The binder covers a largely helical surface of rubrerythrin from Psychrobacillus, where tyrosines and histidines lie among acidic and basic side chains. All structures and binding effects described here are predicted by computation, and none has been measured.

Target sequence: MFNDQLRQAILNEYHDYHFYRSMYKLTDDPYWQGFIEHIYEDEKSHYEMFQQLYYMLTGTFVQNFPEPTLCTDMKECLKNAIRDELEAAELYKEMLLQIPIQQAYAPLFVAMHDETEHAIRLTTLLHLL

Starting antibody Fv: VH: QVQLQESGPGLVKPSETLSLTCTVSGFSISTYKKHWVRQAPGKGLEWLGVIKQFGLTFYNTPFTSRLTISVDTSKNQFSLKLSSVTAADTAVYYCARESRSSQQHWGQGTLVTVSS VL: EIVLTQSPDFQSVTPKEKVTITCRASQSEDDFVHWYQQKPDQSPKLLIKHDKNLQSGIPSRFSGSGSGTDFTLTINSLEAEDAATYYCQQDEFMSETFGQGTKLEIK

Structure prediction before any mutation:
């Protein structure tokens, strides 16, 4: 249960890192670039923390990632990303309430809070369109 | 004003551990990326590793068995330890920090010579 | 393993000349390259991040571009102070690789 959810979280963070980097390339506005960079740097950190946690629990790292979906239309990407970030925050909250070891607390709390912050950033950008 | 300063022994004997400290002033280092980079005389830049928030560390592949990067937030310092050194580890060692907006500050570098 | 290959390794240049340095990176569409300048006996200095974003305080004669796995740094009308070694860097998932460097000298 928890390890399967953690595996899925790792796959999603890997995907989102590449997705947001592609979104960065769709704009030349430094304000937008700063917001988007903040998000994908957080996604990278979440991936790294979750892989270390997964290794602690299972003795292996998650491998073999699907090809990420890249952003090609900013407005559509923002609408979908807001929903996906809010759903990720809900998942990480559920996982946080069911942690099997204390070392899982900080990674999940940070990720849950960051995903909510990301939804706020993306909503801000959507309103600037 | 953000400043970084490398410190440590300039001479290390082969097979011993190279130990350097980066002291940072003008900001707290607890949340920023903290890098070590080196440059052998007459050679290019070589990224050694990074320590991030919550103690996350990543090392360049050739150094994974010999390199330790750590942080002491109470002293606003981060450190490098490279074990089992050889003459190939002679280099100028730079510390650097990278902000959340990827703004960078570099130390001036310190030469470490590995020699008997 | 990710390898960044710069070209040329060395170039002797005349002031006011246009200079182009290239960097070939990994095959990913979302790759970024950063460009650094290192003058003799100095630490590296970030010039351009994310292919083309010129950093604050860097002269406008510097520009960057990228397409696929090919990235360039261009100096339009070289100044004597631009004699330095230039590095590209790729910021990828688990490591931050530098290219081997390109040394520019003034004729």
């Amino acid at each position: 249960m928890f390890n399967d959810q953690l595996r899925q979280a790792i796959l999603n963070e890997y995907h989102d890192y590449h997705f947001y980097r592609s979104m960065y390339k769709l704009t030349d506005d430094p304000y937008w670039q700063g917001f988007i960079e903040h998000i994908y740097e957080d996604e990278k950190s979440h991936y790294e923390m979750f892989q270390q946690l997964y290794y602690m629990l299972t003795g292996t790292f998650v491998q073999n990632f699907p090809e990420p979906t890249l952003c090609t239309d900013m407005k559509e990407c923002l609408k979908n990303a807001i929903r996906d970030e809010l759903e990720a925050a809900e998942l990480y909250k559920e996982m946080l309430l069911q942690i099997p070891i204390q070392q899982a607390y900080a990674p999940l709390f940070v990720a849950m809070h960051d995903e909510t912050e990301h939804a706020i950033r993306l909503t801000t950008l959507l309103h600037l369109l | 004003q953000v400043q970084l300063q490398e410190s440590g022994p300039g001479l290390v004997k082969p097979s011993e551990t190279l130990s350097l400290t980066c002291t940072v002033s003008g900001f707290s280092i607890s949340t920023y990326k903290k890098h070590w980079v080196r440059q052998a005389p007459g050679k290019g830049l070589e990224w050694l590793g990074v320590i991030k928030q919550f103690g996350l560390t990543f090392y360049n592949t050739p150094f994974t068995s010999r390199l330790t990067i750590s942080v002491d937030t109470s002293k606003n310092q981060f450190s490098l330890k490279l074990s089992s050194v050889t003459a190939a580890d002679t280099a100028v060692y730079y510390c650097a920090r990278e902000s959340r907006s990827s703004q960078q500050h570099w130390g001036q570098g310190t030469l470490v010579t590995v020699s008997s | 393993e990710i390898v960044l290959t710069q070209s040329p390794d060395f170039q002797s240049v005349t002031p006011k000349e246009k200079v182009t340095i290239t960097c070939r990176a990994s095959q990913s569409e979302d790759d970024f390259v950063h460009w650094y300048q290192q003058k003799p006996d100095q630490s590296p200095k970030l010039l351009i991040k994310h292919d083309k974003n010129l950093q604050s305080g860097i002269p406008s004669r510097f520009s960057g571009s990228g397409s696929g796995t090919d990235f360039t740094l261009t100096i339009n009308s070289l100044e004597a102070e631009d004699a330095a070694t230039y590095y590209c860097q790729q910021d990828e998932f688990m490591s931050e690789t530098f290219g081997q460097g390109t040394k520019l000298e003034i004729k």

Numbering is sequential along each chain and follows no antibody scheme. Binder residues carry the label VH or VL, and unlabelled residues belong to the target. Each design is made from and compared with the current lead, initially the starting Fv.

## Design 1: VH K33R, VH F54W, VL F32D

Before replacement, VH K33 in CDR-H1 forms a salt bridge with E41, VH F54 in CDR-H2 rests on V110, and VL F32 in CDR-L1 lies against R21, Y24 and K25. The triple variant's predicted binding is weaker than that of the current lead. It yields no reliable pose. Removing an aromatic ring beside Y24 could be costly, but the three effects cannot be separated.

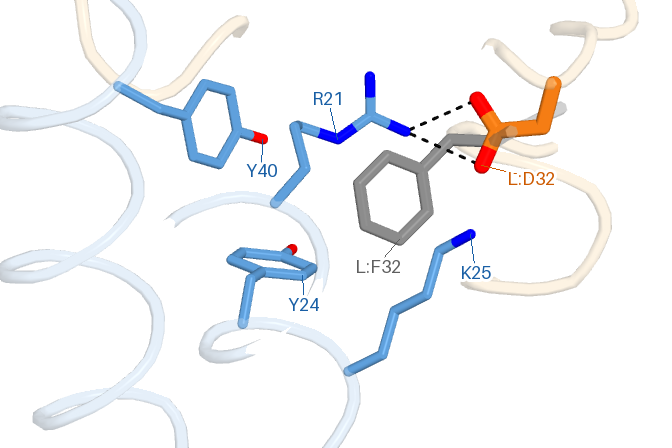
VL F32D, with the old side chain in gray, the new one in orange, and target residues R21, Y24, K25 and Y40 in blue. Here and below, any dashes link polar atoms that lie close in one sampled model; the discussion ignores those that don't recur across predictions.

## Design 2: VH K33R

VH K33 pairs with E41 while lying near the positive charge of K44. Once VH K33R is made alone, the binder is expected to grip more loosely than the current lead. No dependable pose emerges to explain this, but positive charge alone appears insufficient at this position.

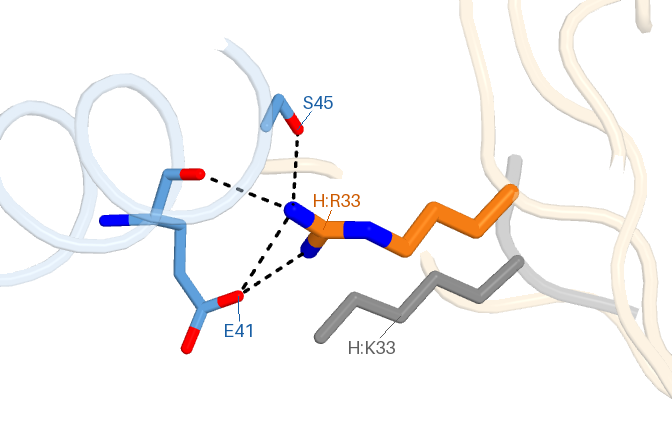
VH K33R beside target residues E41 and S45.

## Design 3: VL D31L

VL D31 in CDR-L1 makes a backbone hydrogen bond to K25. The computed verdict on leucine here is neutral, and the current lead stays. The bond persists, as suits an interaction that needs no particular side chain, and VL F32 gains contact with Y40.

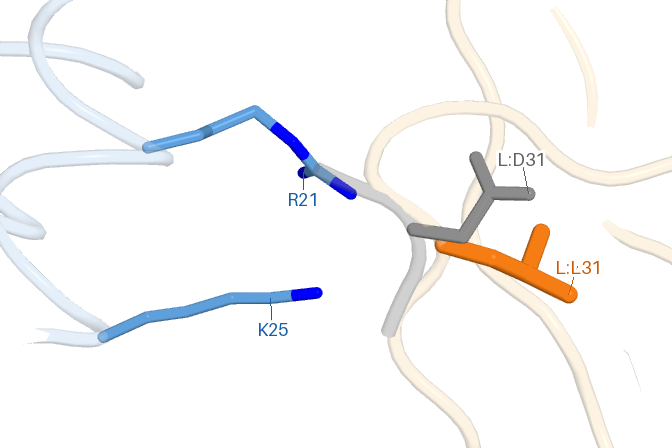
VL D31L with target residues R21 and K25.

## Design 4: VL H50R

VL H50 in CDR-L2 sits against Y24 and hydrogen-bonds to both Y24 and Y40. For the arginine variant, modelled binding is on par with that of the current lead, which is retained. Arginine keeps the Y24 interactions and exchanges the Y40 bond for packing and a salt bridge with E37, changes that may offset each other.

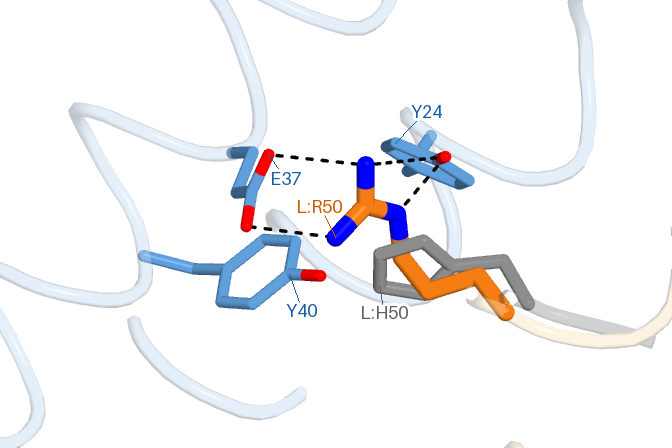
VL H50R among target residues Y24, E37 and Y40.

## Design 5: VL K52N

VL K52 in CDR-L2 forms a salt bridge with D28. With asparagine in its place, the binder is predicted to hold about as tightly as the current lead, and the replacement is not kept. Asparagine finds no lasting partner, while contacts elsewhere come and go. The D28 bridge seems either dispensable or readily compensated.

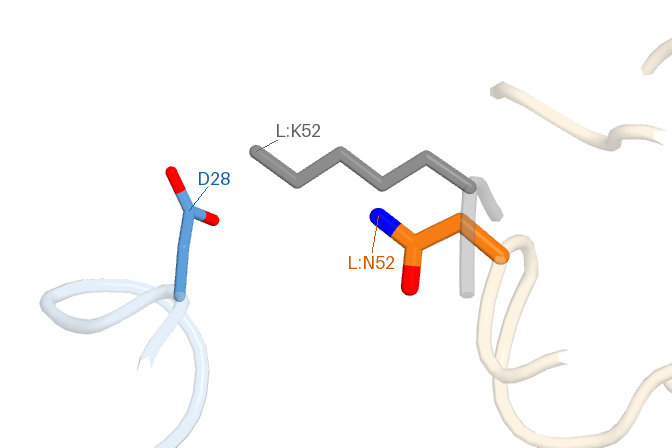
VL K52N and target residue D28.

## Design 6: VH F54Y, VH S101N, VL F32Y

VH F54 touches V110, VH S101 in CDR-H3 has no persistent target contact, and VL F32 meets R21, Y24 and K25. The predicted result is neutral, leaving the current lead in place. Both tyrosines preserve the earlier packing, and VH N101 remains unengaged. The sites appear to accommodate added hydroxyls, although CDR-L1 loses hydrogen bonds as VL gains packing elsewhere.

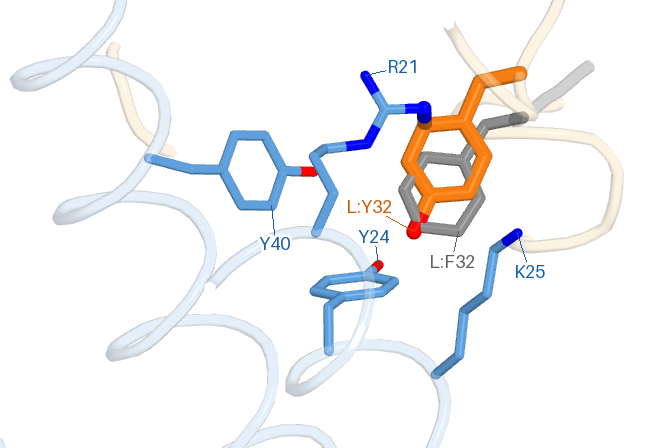
VL F32Y with target residues R21, Y24, K25 and Y40.

## Design 7: VL D30N

VL D30 in CDR-L1 lies against H18 and R21, with a hydrogen bond to the former and a salt bridge and backbone hydrogen bond to the latter. The asparagine variant's computed binding is comparable to that of the current lead, so it is not adopted. VL N30 only grazes R21, suggesting that the aspartate's interactions bring little net benefit, perhaps because water competes for them.

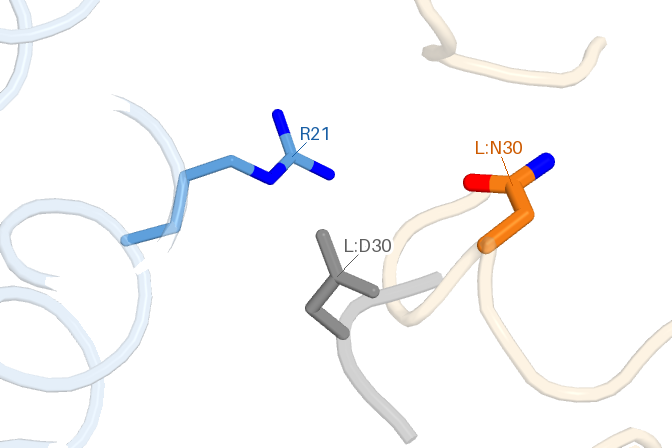
VL D30N near target residue R21, with the old binder superimposed on the new pose.

## Design 8: VL H50F

The imidazole of VL H50 supplies packing against Y24 and hydrogen bonds to Y24 and Y40. Once it becomes phenylalanine, the expected grip is looser than that of the current lead. The binder cannot be placed with confidence. Since arginine is tolerated, hydrogen-bonding capacity probably matters more here than aromaticity.

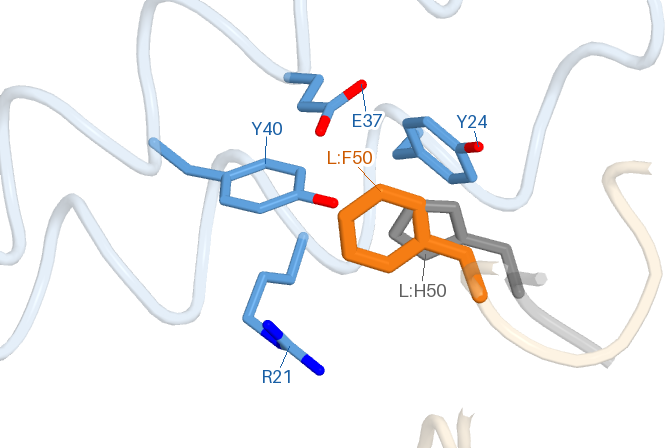
VL H50F among target residues R21, Y24, E37 and Y40.

## Design 9: VL E92G

VL E92 in CDR-L3 engages K44 through a backbone hydrogen bond. The computed verdict on glycine is a gain, and this design becomes the current lead. The K44 bond remains, VH F58 reaches Q52, and VL D30 and VL D31 lose their backbone bonds to the target. These contacts do not readily explain the gain, though glycine may relieve strain in the loop.

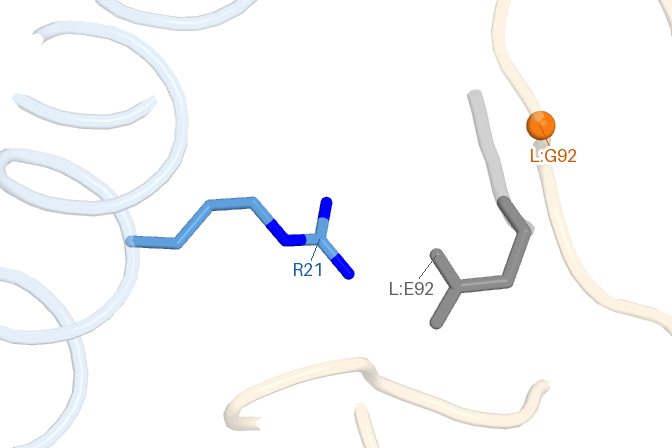
VL E92G with target residue R21.

## Design 10: VH S102N, VL H50V, VL F93V

VH S102 in CDR-H3 brushes E37, VL H50 bonds to Y24 and Y40, and VL F93 in CDR-L3 nestles among Y14, Y17, K44 and Y47. This variant's predicted binding is weaker than that of the current lead. VH N102 remains marginal, VL V50 touches Y24 without hydrogen bonds, and VL V93 keeps the tyrosines but loses K44. Either valine could contribute to the loss, but neither is isolated.

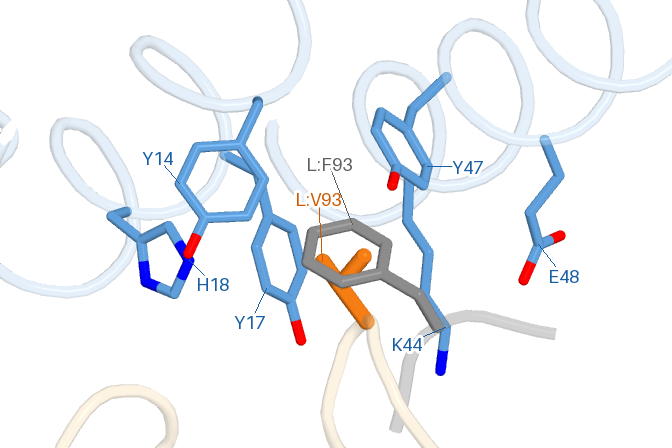
VL F93V with target residues Y14, Y17, H18, K44, Y47 and E48.

## Design 11: VH L56V

VH L56 in CDR-H2 rests against M49. With valine there, the binder is expected to grip more tightly than the current lead, and the replacement is carried forward alongside VL E92G. Valine contacts both E48 and M49. Across the interface, VL D91 gains a salt bridge and backbone bond to R21, while VH F58 loses packing and VH R100 loses its hydrogen bond to H38. The shorter, branched side chain may let the whole Fv settle more favorably.

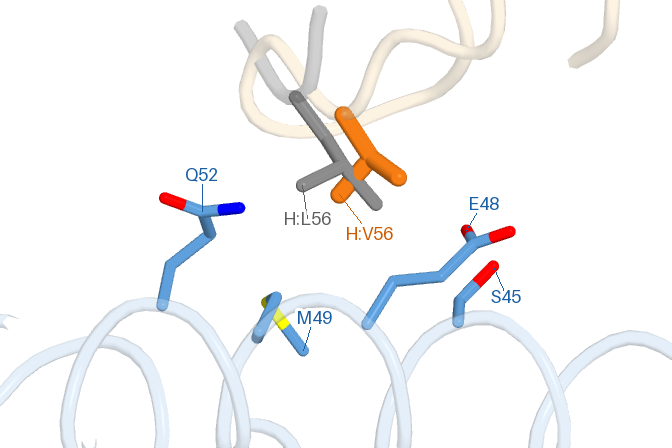
VH L56V beside target residues S45, E48, M49 and Q52.

## Design 12: VL F93I

In the current lead, VL F93 contacts Y14, Y17, H18, K44 and Y47, with backbone hydrogen bonds to Y17 and K44. The prediction for isoleucine is a loss. It retains the tyrosine contacts and the Y17 bond but gives up H18 and K44, probably because it cannot span the site as the ring does.

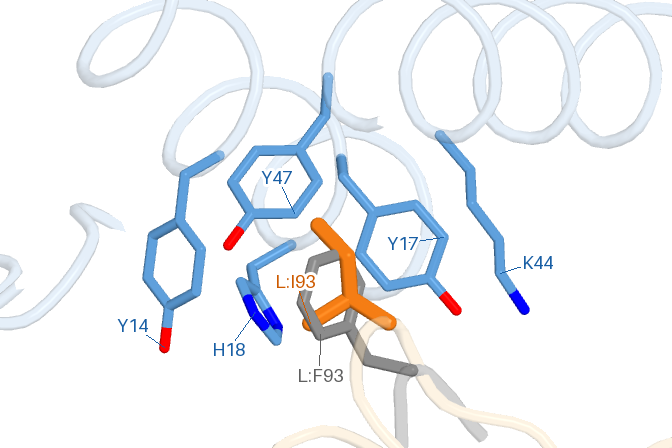
VL F93I among target residues Y14, Y17, H18, K44 and Y47.

## Design 13: VH K33R

With VL E92G and VH L56V present, VH K33 still pairs with E41. Modelled binding of the arginine variant is far weaker than that of the current lead. Arginine keeps the salt bridge but approaches K44, while VL D30 loses packing against H18 and VL F93 loses its bond to Y17. Repulsion is an incomplete explanation, since lysine also lies near K44 in the starting Fv. The bulkier guanidinium group may fit poorly in both backgrounds.

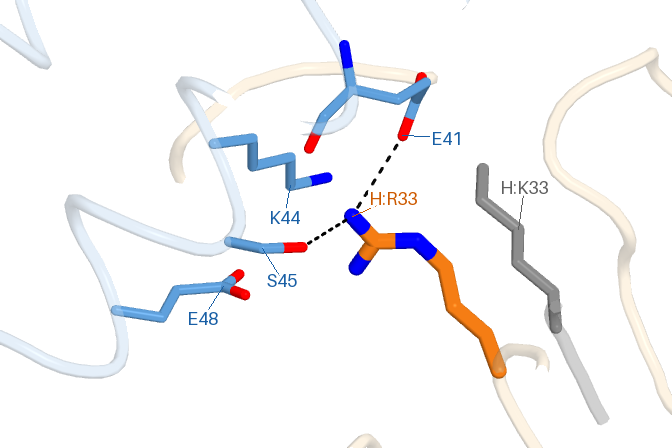
VH K33R with target residues E41, K44, S45 and E48.

## Design 14: VL F93L

VL F93 occupies the site formed by Y14, Y17, H18, K44 and Y47. Once leucine replaces it, the binder is predicted to hold more loosely than the current lead. Leucine preserves packing with all but H18, yet the backbone bonds disappear. Together with the isoleucine result, this suggests that a flat aromatic ring suits the tyrosine cluster better than an aliphatic group.

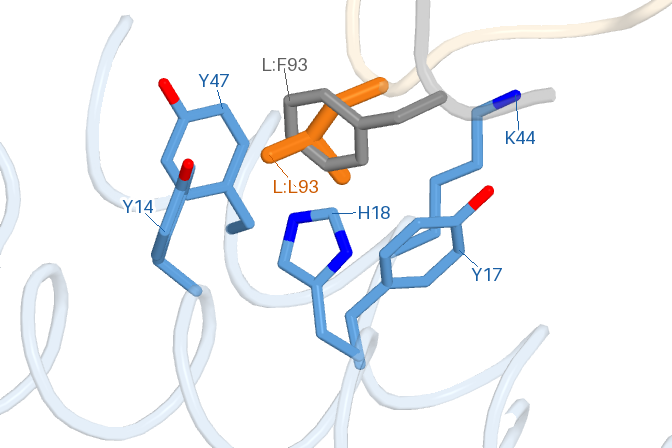
VL F93L among target residues Y14, Y17, H18, K44 and Y47.

## Design 15: VL D30H, VL D31W, VL N53E

VL D30 bonds to H18 and R21, VL D31 lightly contacts R21 and K25, and VL N53 in CDR-L2 hydrogen-bonds to Y24 and Q33. The computed verdict is a large loss. No trustworthy pose is available to locate the cause. Crowding in CDR-L1 and the new negative charge in CDR-L2 are both possibilities.

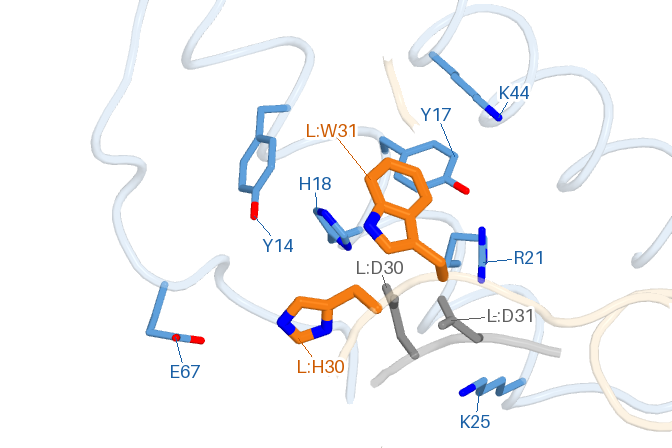
VL D30H and VL D31W with target residues including H18, R21 and K25.

## Design 16: VL D31L, VL F32L, VL D91E

VL D31 skims R21 and K25, and VL F32 lies against R21, Y24 and K25. VL D91 in CDR-L3 makes a salt bridge and backbone bond to R21, close to the like charge of E41. The combined variant's predicted binding is stronger than that of the current lead, which it replaces.

VL L31 makes a backbone bond to K25, and VL L32 keeps the ring's packing partners. VL E91 retains the R21 interactions, adds packing there and hydrogen-bonds to Y40, although it lies near both E37 and E41. Meanwhile, VL H50 releases Y40, and VH K52 moves its salt bridge from E48 to E41. Glutamate's longer reach may help, but no single replacement can be credited.

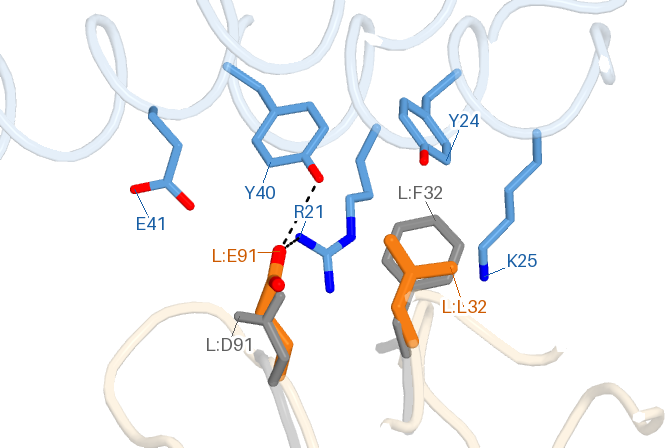
VL D91E and VL F32L with target residues R21, Y24, K25, Y40 and E41.

## Final design and interface preferences

Design 16 is the best overall and is predicted to bind far better than the starting Fv. It carries VH L56V, VL D31L, VL F32L, VL D91E and VL E92G.

Final sequence: VH: QVQLQESGPGLVKPSETLSLTCTVSGFSISTYKKHWVRQAPGKGLEWLGVIKQFGVTFYNTPFTSRLTISVDTSKNQFSLKLSSVTAADTAVYYCARESRSSQQHWGQGTLVTVSS VL: EIVLTQSPDFQSVTPKEKVTITCRASQSEDLLVHWYQQKPDQSPKLLIKHDKNLQSGIPSRFSGSGSGTDFTLTINSLEAEDAATYYCQQEGFMSETFGQGTKLEIK

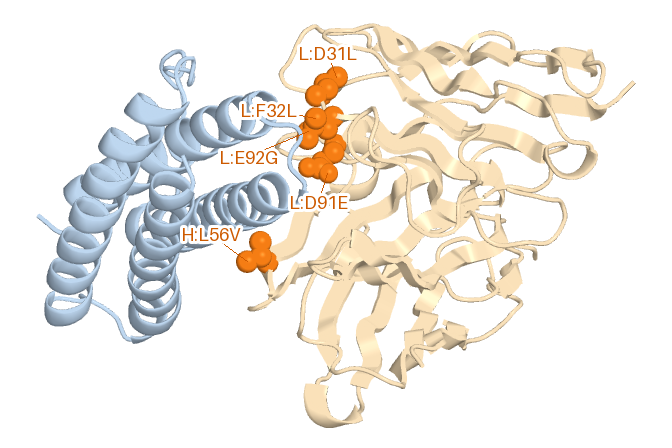
The whole final complex, with the target in pale blue, the binder in pale orange, and side chains that differ from the start as orange spheres.

The predictions favor lysine at VH 33 opposite E41, phenylalanine at VL 93 among Y14, Y17 and Y47, and a hydrogen-bonding residue, histidine or arginine, at VL 50 beside Y24. They also favor compact residues at two sites: valine at VH 56 against E48 and M49, and glycine at VL 92. Glutamate at VL 91, reaching R21 and Y40, is favored in combination with leucines at VL 31 and VL 32. An aromatic residue at VH 54 covers V110. VH K52, VH F58 and VH R100 also support the modelled interface, although none is varied here.

The predictions argue against arginine at VH 33, aliphatic residues at VL 93 and nonpolar residues at VL 50. Aspartate at VL 32, and bulky residues at VL 30 and VL 31 with glutamate at VL 53, are disfavored only as parts of combinations. The salt bridges from VL D30 and VL K52 can each be given up at little predicted cost, so side-chain fit appears a better guide on this surface than charge pairing alone.